Interviewer: The target is a bacterial exosortase: MSPERPVQQHDLSEFSTFFKASQAICHQEKHKVFQLRHKVYCEELRFEPCQPSGLEQDAFDTRALHCSLAEAHSGEIAGTVRLIHCEQEQEPAPLPIEQYFAGRFTAPHLMPQCFPRQHVCEISRLAVAAKFRRRLKDATAKDLPALNSISQPFNRFIAIGLYLMATALCLEKGYYHGFVSIEPSLARILQRIGINFTLIGEIIEFNGKRAPYYLDGRQVIANLQPEYRQLMQTLSLQLLTVPEQAIITKQLNDDADVQWASA

The starting nanobody, numbered sequentially, is: QVQLVESGGGVVQPGRSLRLSCAASGFDIEEYQMGWYRQAPGKQRELVASILGLLGAINYADSVKGRFTISRDNSKNTMYLQMNSLKPEDTAVYYCAKGELIEGRDYRPYWGQGTQVTVSS

In silico complex, binder last:
């Protein structure tokens, strides 16, 4: 029998009671995102240079959406992931994967350039806070309250949850063609639960192994194992919440909606 | 272009049922967040039920859970609201909404014209 504990041994419906999904939209919310990215990418991994501000940002953040998971009890950010889009069809707005893997693509019919730009996105900058990645045996006294909390058994699903949230947001925005540059070992983990990445280029060595993958977000729903499909749906309701009450000012449907619909 | 046409409203006695329909044109309802809102006189328009597009996740207001069911028929491009065990407090104009996020958190749905539901003895 498989020695590793299957994800199905935990009731994933409980994950969403301990971790809450949201978009980081305002300045204060994004500040927490950029601060976490600095801790992970600059301070821990040394993939990016440390900044005096303590914030890790780049030019792609100007056309990005940010998803976050926070521990429900403390409100502390547990992880984040970025979704870079190309909403305008004017000049090509390149994605990082197009720049990093220029000349290294091996699947010419699945490159980002093969799709309408309004339907393309890149998922990047996944970051999970160290206290939610540490095992009990590696913990310091400062880590022990988080590692002994009732949320601890679910910490290992944070990265999966972030990718499910990013995929859900892609589908909501019509970005059906997703791209990632990730370690092949992570791709294999995600593939086992039904996120079927297609390798589209050479594996390179740059701060660890990185490979370019294509994902059709529309196929993810059908291919996910049932418990992960339910998790994706639950997180999506948190992430994409409609207002409980709509403020109706000056009959918006009479003029504005018609004008916008015709545009 | 985008049009949403509600139907199925009417006057019914408490405890009875109604089924609302929202016929959509100009877009595929399967791809968008869709919802039913209602507005009673003197109150703000409030969410009744919603369904996420390709994701299919469903949310209900607490006041209607167990009594109302949202569904859709993608081949007819039509969304439904089955309303069972109706109460006088369900009296409202019911609106179909196509959800759209604009500039991050700005929610500006496309609305139908509404259909009146009156529950009275």
């Amino acid at each position: 029998m498989s020695p590793e504990r299957p994800v199905q041994q935990h009731d994933l419906s409980e994950f969403s009671t301990f971790f809450k999904a949201s978009q980081a939209i305002c300045h204060q919310e994004k500040h927490k995102v950029f601060q976490l990215r600095h801790k992970v990418y600059c301070e821990e991994l040394r993939f990016e240079p440390c900044q005096p501000s303590g914030l890790e940002q780049d030019a792609f953040d100007t056309r990005a959406l940010h998803c976050s998971l926070a521990e429900a009890h403390s409100g502390e950010i547990a992880g984040t992931v970025r979704l870079i889009h190309c909403e305008q069809e004017q000049e090509p707005a390149p994605l990082p994967i197009e720049q990093y893997f220029a000349g290294r693509f091996t699947a010419p019919h699945l490159m980002p350039q093969c799709f309408p730009r309004q339907h393309v996105c890149e998922i990047s900058r996944l970051a999970v806070a160290a206290k939610f990645r540490r095992r009990l045996k590696d913990a310091t006294a400062k880590d022990l309250p988080a590692l002994n909390s009732i949320s601890q058994p679910f910490n290992r699903f944070i990265a999966i949850g972030l990718y499910l949230m990013a995929t859900a947001l892609c589908l909501e925005k019509g970005y059906y063609h997703g791209f990632v540059s990730i370690e092949p070992s992570l791709a294999r983990i995600l593939q086992r639960i039904g996120i079927n990445f297609t390798l589209i280029g050479e594996i390179i060595e740059f701060n660890g192994k990185r490979a370019p993958y294509y994902l059709d977000g529309r196929q993810v729903i059908a291919n996910l194992q049932p418990e992960y499909r339910q998790l994706m749906q639950t997180l999506s309701l948190q992430l994409l919440t409609v207002p409980e009450q709509a403020i109706i000012t000056k009959q918006l449907n009479d003029d504005a909606d018609v004008q916008w619909a015709s545009a | 272009q985008v049009q949403l046409v509600e139907s199925g409203g009417g006057v019914v006695q408490p405890g009875r049922s109604l089924r609302l329909s929202c016929a959509a044109s100009g877009f595929d309802i399967e791809e968008y967040q869709m919802g039913w809102y209602r507005q009673a006189p003197g109150k703000q328009r409030e969410l009744v039920a919603s369904i996420l597009g390709l994701l299919g996740a469903i949310n209900y207001a607490d006041s209607v859970k167990g009594r109302f069911t949202i569904s859709r028929d993608n081949s007819k491009n039509t969304m439904y609201l089955q309303m069972n065990s109706l109460k006088p407090e369900d009296t409202a104009v019911y609106y179909c909404a196509k959800g759209e996020l604009i500039e991050g958190r700005d929610y500006r749905p496309y609305w139908g014209q509404g259909t009146q539901v009156t529950v009275s003895s």

Designer: All structures and binding effects here are computed predictions, with no experimental measurement behind them.

Interviewer: What do Ala57→Ser and Asn59→Leu do in the binder's CDR2?

Designer: They give a large predicted loss, so the starting design remains the template. Ala57 rests against target Gln233 and Leu237, while Asn59 only grazes Leu237. The mutant cannot be placed reliably, leaving the cause unclear.

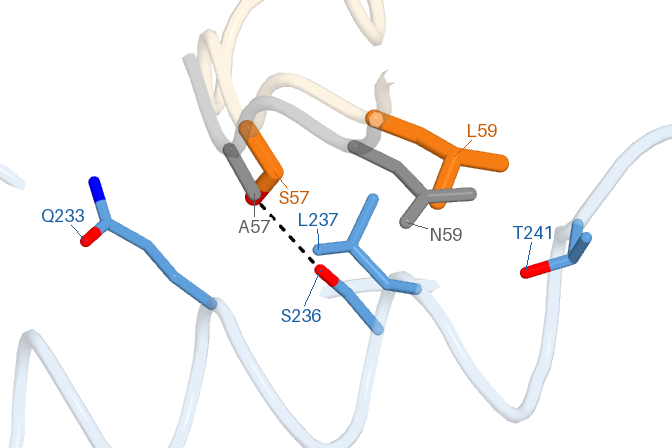
Ala57→Ser and Asn59→Leu near target Gln233, Leu237 and Thr241, with old side chains gray, new ones orange and target residues blue. In every panel, a dashed line is a polar contact in that particular model; the text follows the consensus of the predictions, so the two can differ.

Interviewer: And Leu52→Met with Ala57→Gly, in the same loop?

Designer: That is predicted to be deleterious. Leu52 lies against Ser236, Leu237 and Leu240 on a target helix. Methionine is more flexible and glycine removes a methyl group, so packing may loosen, but the mutant's position is uncertain.

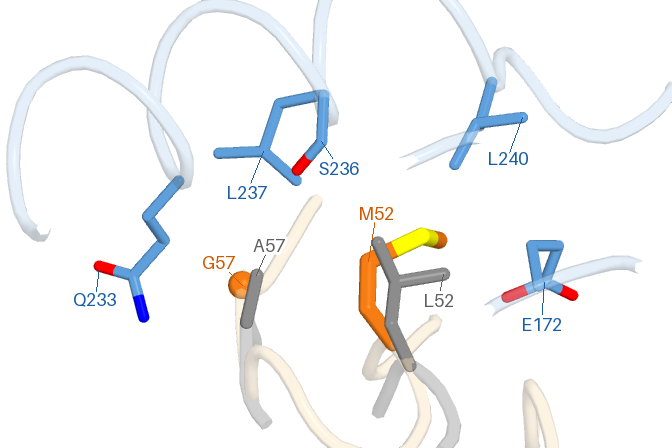
Leu52→Met and Ala57→Gly beside target Gln233, Ser236, Leu237 and Leu240.

Interviewer: What about Leu52→Phe, with Arg108→Lys in CDR3?

Designer: The predicted loss is large. Arg108 has no consistent target partner, which casts suspicion on fitting a rigid ring into Leu52's place. Without a dependable model of the mutant complex, that remains a guess.

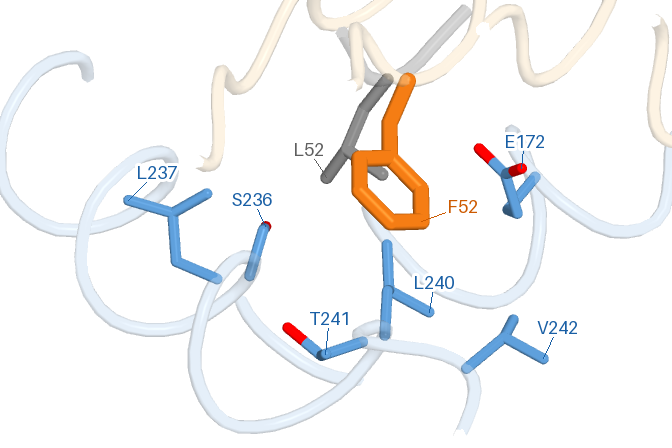
Leu52→Phe near target Ser236, Leu237 and Leu240.

Interviewer: How do Leu54→Ile and Ala57→Gln fare in CDR2?

Designer: They are predicted to be strongly deleterious. Leu54 meets target Tyr176. Isoleucine branches closer to the backbone, and glutamine may crowd the helix beside position 57, though the new contacts are unresolved.

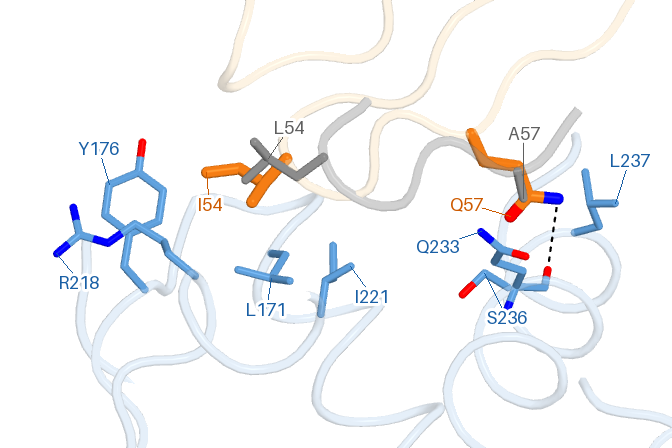
Leu54→Ile and Ala57→Gln with target Tyr176, Gln233 and Leu237.

Interviewer: Suppose CDR2 takes Leu55→Phe and CDR3 takes Arg105→Tyr?

Designer: A large predicted loss follows, leaving the template unchanged. Leu55 nestles among target Ala168, Leu171, Ile221 and Met232, where phenylalanine may fit poorly. Tyrosine also cannot replace Arg105's salt bridge to target Glu29. Either could matter, and no trustworthy binding arrangement emerges.

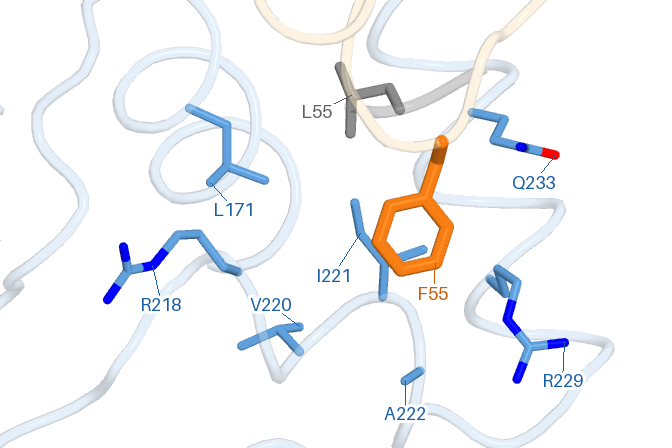
Leu55→Phe, overlaid on the template's pose, near target Leu171, Ile221 and Gln233.

Interviewer: What happens with Tyr107→Trp and Pro109→Phe in CDR3?

Designer: They bring a large predicted gain, and this mutant becomes the template. Tyr107 touches target Val242 and Pro243, while Pro109 has no regular partner. With the binder repositioned, Trp107 covers target Glu172, Leu240 and Val242, and Phe109 meets Val242 and Ala261. Their backbones hydrogen-bond to those of target Ala261 and Gln259, respectively. The added aromatic surface and backbone pairing plausibly outweigh some lost framework contacts, but neither substitution can be credited alone.

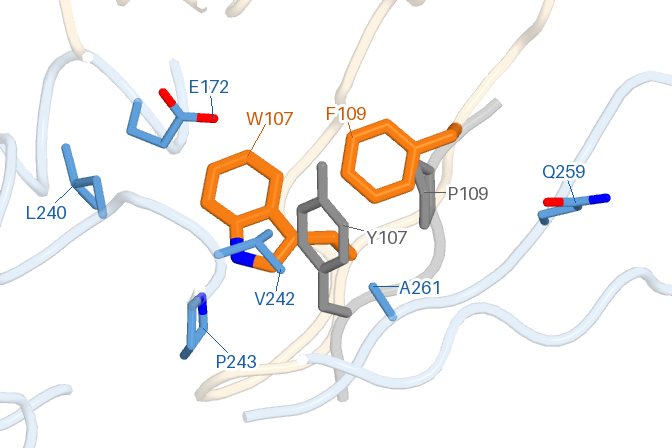
Tyr107→Trp and Pro109→Phe with target Glu172, Leu240, Val242, Gln259 and Ala261.

Interviewer: And Ile58→Trp in CDR2 with Asp106→Tyr in CDR3?

Designer: Against the new template, that is a predicted loss. Position 58 only brushes target Leu237 with either side chain. Asp106 hydrogen-bonds to target Ser262, whereas tyrosine simply leans against it, so the missing polar contact may be the cost.

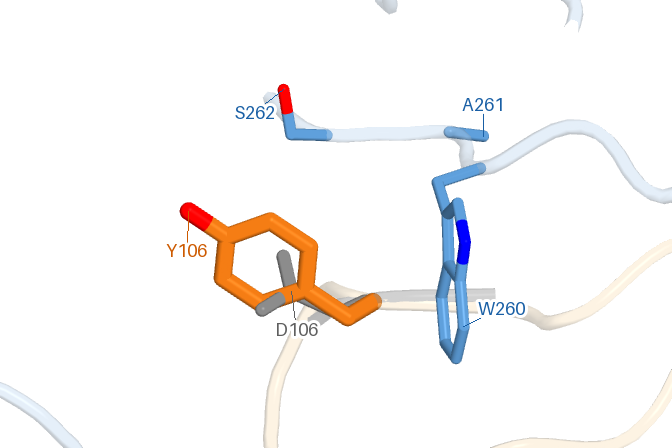
Asp106→Tyr beside target Trp260, Ala261 and Ser262.

Interviewer: What if Asp106→Tyr comes with Trp107→Tyr?

Designer: That pairing is predicted to be strongly deleterious. The binder shifts, and Tyr106 meets target Trp260 instead of bonding to Ser262. Tyr107 keeps tryptophan's packing partners and adds a hydrogen bond to target Glu172, but loses the backbone pairing with Ala261. The larger ring may hold the loop in a better position.

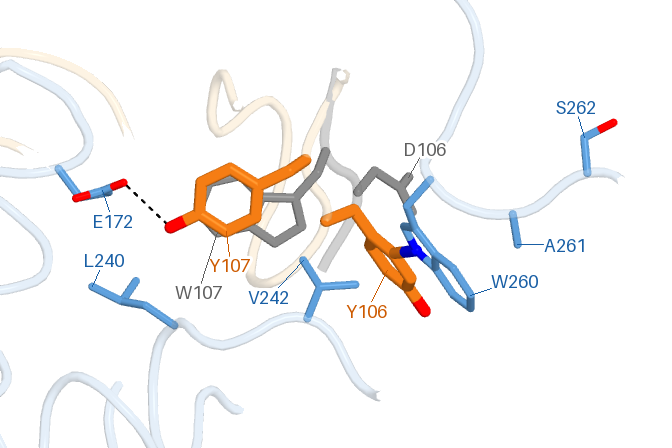
Trp107→Tyr and Asp106→Tyr near target Glu172, Trp260, Ala261 and Ser262.

Interviewer: How about Ala57→Pro with Trp107→Arg?

Designer: The result is a large predicted loss. Pro57 keeps alanine's neighbours, though it constrains the backbone. In a shifted pose, Arg107 forms a salt bridge with target Glu172 and a hydrogen bond to Leu240's backbone. These may be poor compensation for tryptophan's broad nonpolar face.

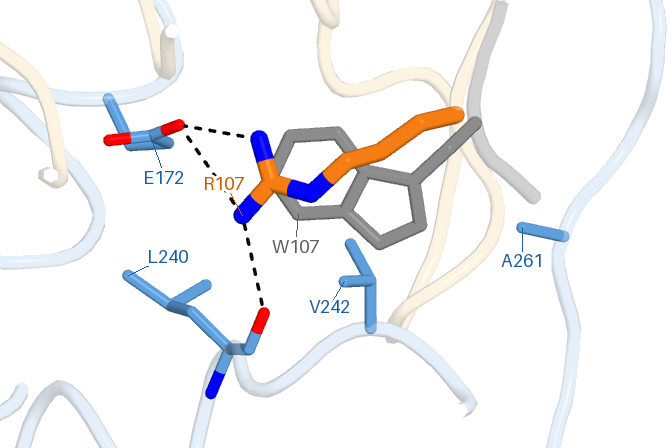
Trp107→Arg with target Glu172, Leu240 and Val242.

Interviewer: What do Asn59→Phe in CDR2 and Leu101→Ala in CDR3 give?

Designer: Together they are predicted to be highly deleterious. Phe59 reaches target Val242, but where Leu101 lies against target Glu172 and Lys173, alanine scarcely reaches Lys173. The binder moves, and its Ile102 and Gly104 lose backbone hydrogen bonds, suggesting that leucine helps seat CDR3.

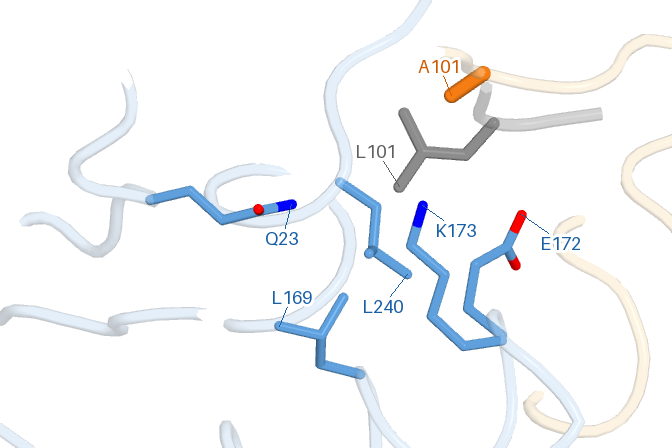
Leu101→Ala beside target Glu172 and Lys173.

Interviewer: And Leu52→Asp with Asn59→Asp?

Designer: They produce a large predicted loss, so the template stands. Leu52 covers a largely nonpolar patch, and Asn59 skims target Leu237 and Thr241. Burying negative charge there would probably be costly, although the mutant's placement is too uncertain to confirm it.

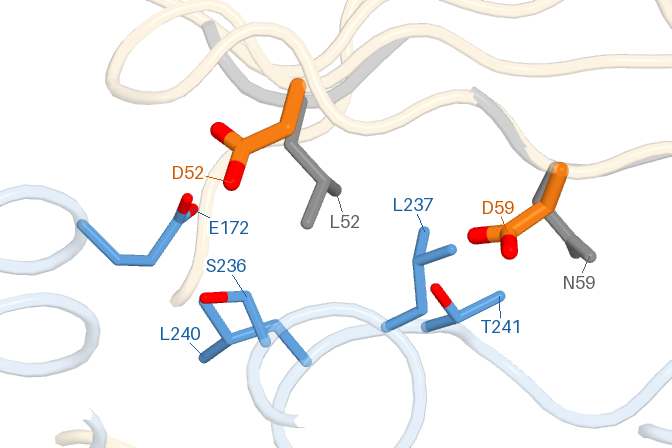
Leu52→Asp and Asn59→Asp, overlaid on the template's pose, near target Leu237, Leu240 and Thr241.

Interviewer: What about Glu31→Leu and Gln33→Arg in CDR1?

Designer: These are predicted to be beneficial, and both join the template. Position 31 only grazes target Tyr176 either way. Gln33's hydrogen bond to the backbone of target Leu240 gives way to a salt bridge between Arg33 and target Glu244. As the binder shifts, framework Tyr37 also bonds to Glu244, while Gln44 and Arg45 reach target Gln245 and Leu252. Some CDR2 packing is lost. Charge pairing is a plausible explanation, but Arg33 is not tested alone.

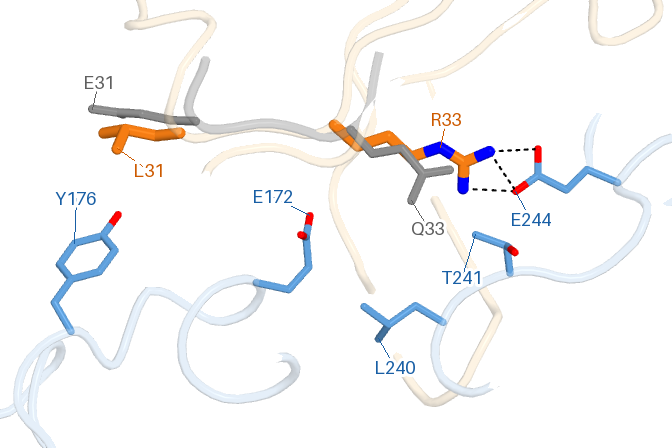
Gln33→Arg and Glu31→Leu with target Tyr176, Leu240 and Glu244.

Interviewer: How do Ala57→Thr in CDR2 and Gly104→Tyr in CDR3 compare?

Designer: They show a large predicted loss and are not kept. Thr57 adds a hydrogen bond to target Ser236, and Tyr104 settles against target Ile25 and Leu65, replacing glycine's faint contacts. However, binder Leu52 loses target Ser236 and Leu237, and binder Arg45 loses target Ile248. The extra bulk may displace more useful packing.

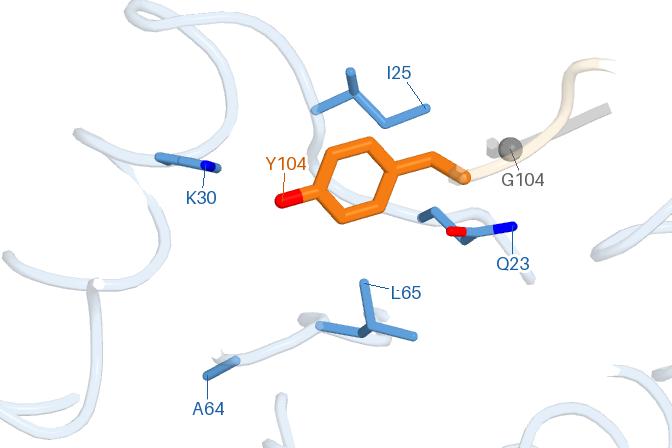
Gly104→Tyr near target Gln23, Ile25 and Leu65.

Interviewer: And Gly53→His with Leu54→Val in CDR2?

Designer: That mutant is predicted to be strongly deleterious. His53 presses against target Glu172, which glycine hardly reaches. Val54 keeps target Leu171 and gains Ala168 and Glu172, but gives up Tyr176. Binder Leu55 changes partners, and binder Glu103 and Arg105 lose contacts with target Ile25 and Ala21. With changes in both directions, the contacts offer no clear explanation.

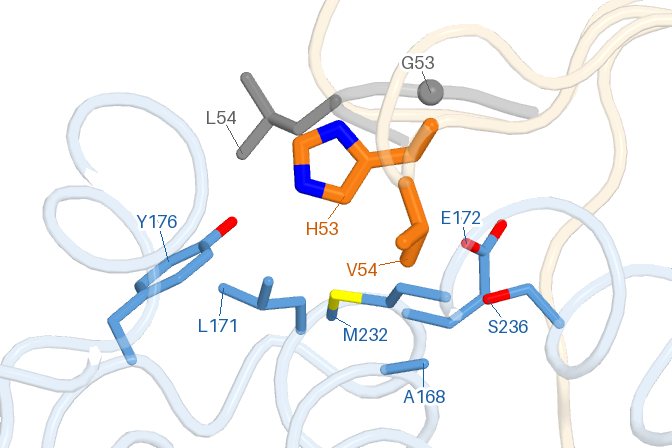
Leu54→Val and Gly53→His, with the template overlaid on the new pose, near target Ala168, Leu171, Glu172 and Tyr176.

Interviewer: Which design comes out best overall?

Designer: The one carrying Glu31→Leu, Gln33→Arg, Tyr107→Trp and Pro109→Phe. It has a confidently modelled interface and a large predicted gain over the start: QVQLVESGGGVVQPGRSLRLSCAASGFDIELYRMGWYRQAPGKQRELVASILGLLGAINYADSVKGRFTISRDNSKNTMYLQMNSLKPEDTAVYYCAKGELIEGRDWRFYWGQGTQVTVSS

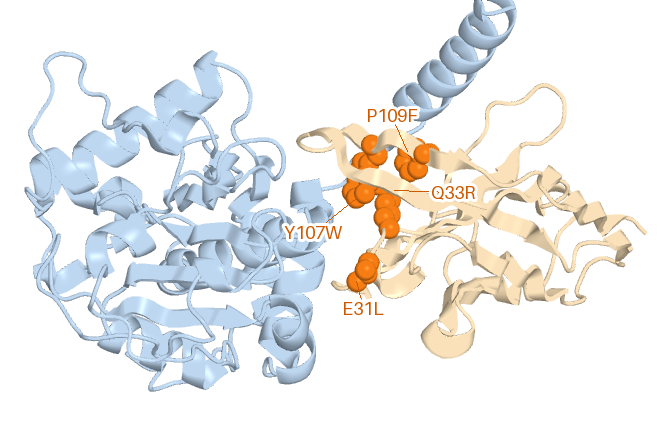
The final complex, with the target pale blue, the binder pale orange and the substituted side chains as orange spheres.

Interviewer: So what does this target want from a binder?

Designer: The predictions favor large aromatics in CDR3: Trp107 against target Glu172, and Phe109 against target Glu244 and Ile248 in the final pose. They also favor a design with Arg33 and Tyr37 as polar partners for that Glu244. Framework Arg45 and Trp111 cover target Ile248 and Leu252, while binder Arg105 bonds to the target backbone and Arg108 pairs with target Asp255.

Along the target helices, they favor keeping binder leucines at 52, 54, 55 and 101, with small residues at 53 and 57. They argue against charge or aromatic bulk at 52, enlarging Gly104, and tyrosine in place of Asp106, though each lesson rests on paired substitutions. A new contact is not enough for a predicted gain, so the packing it displaces deserves equal attention.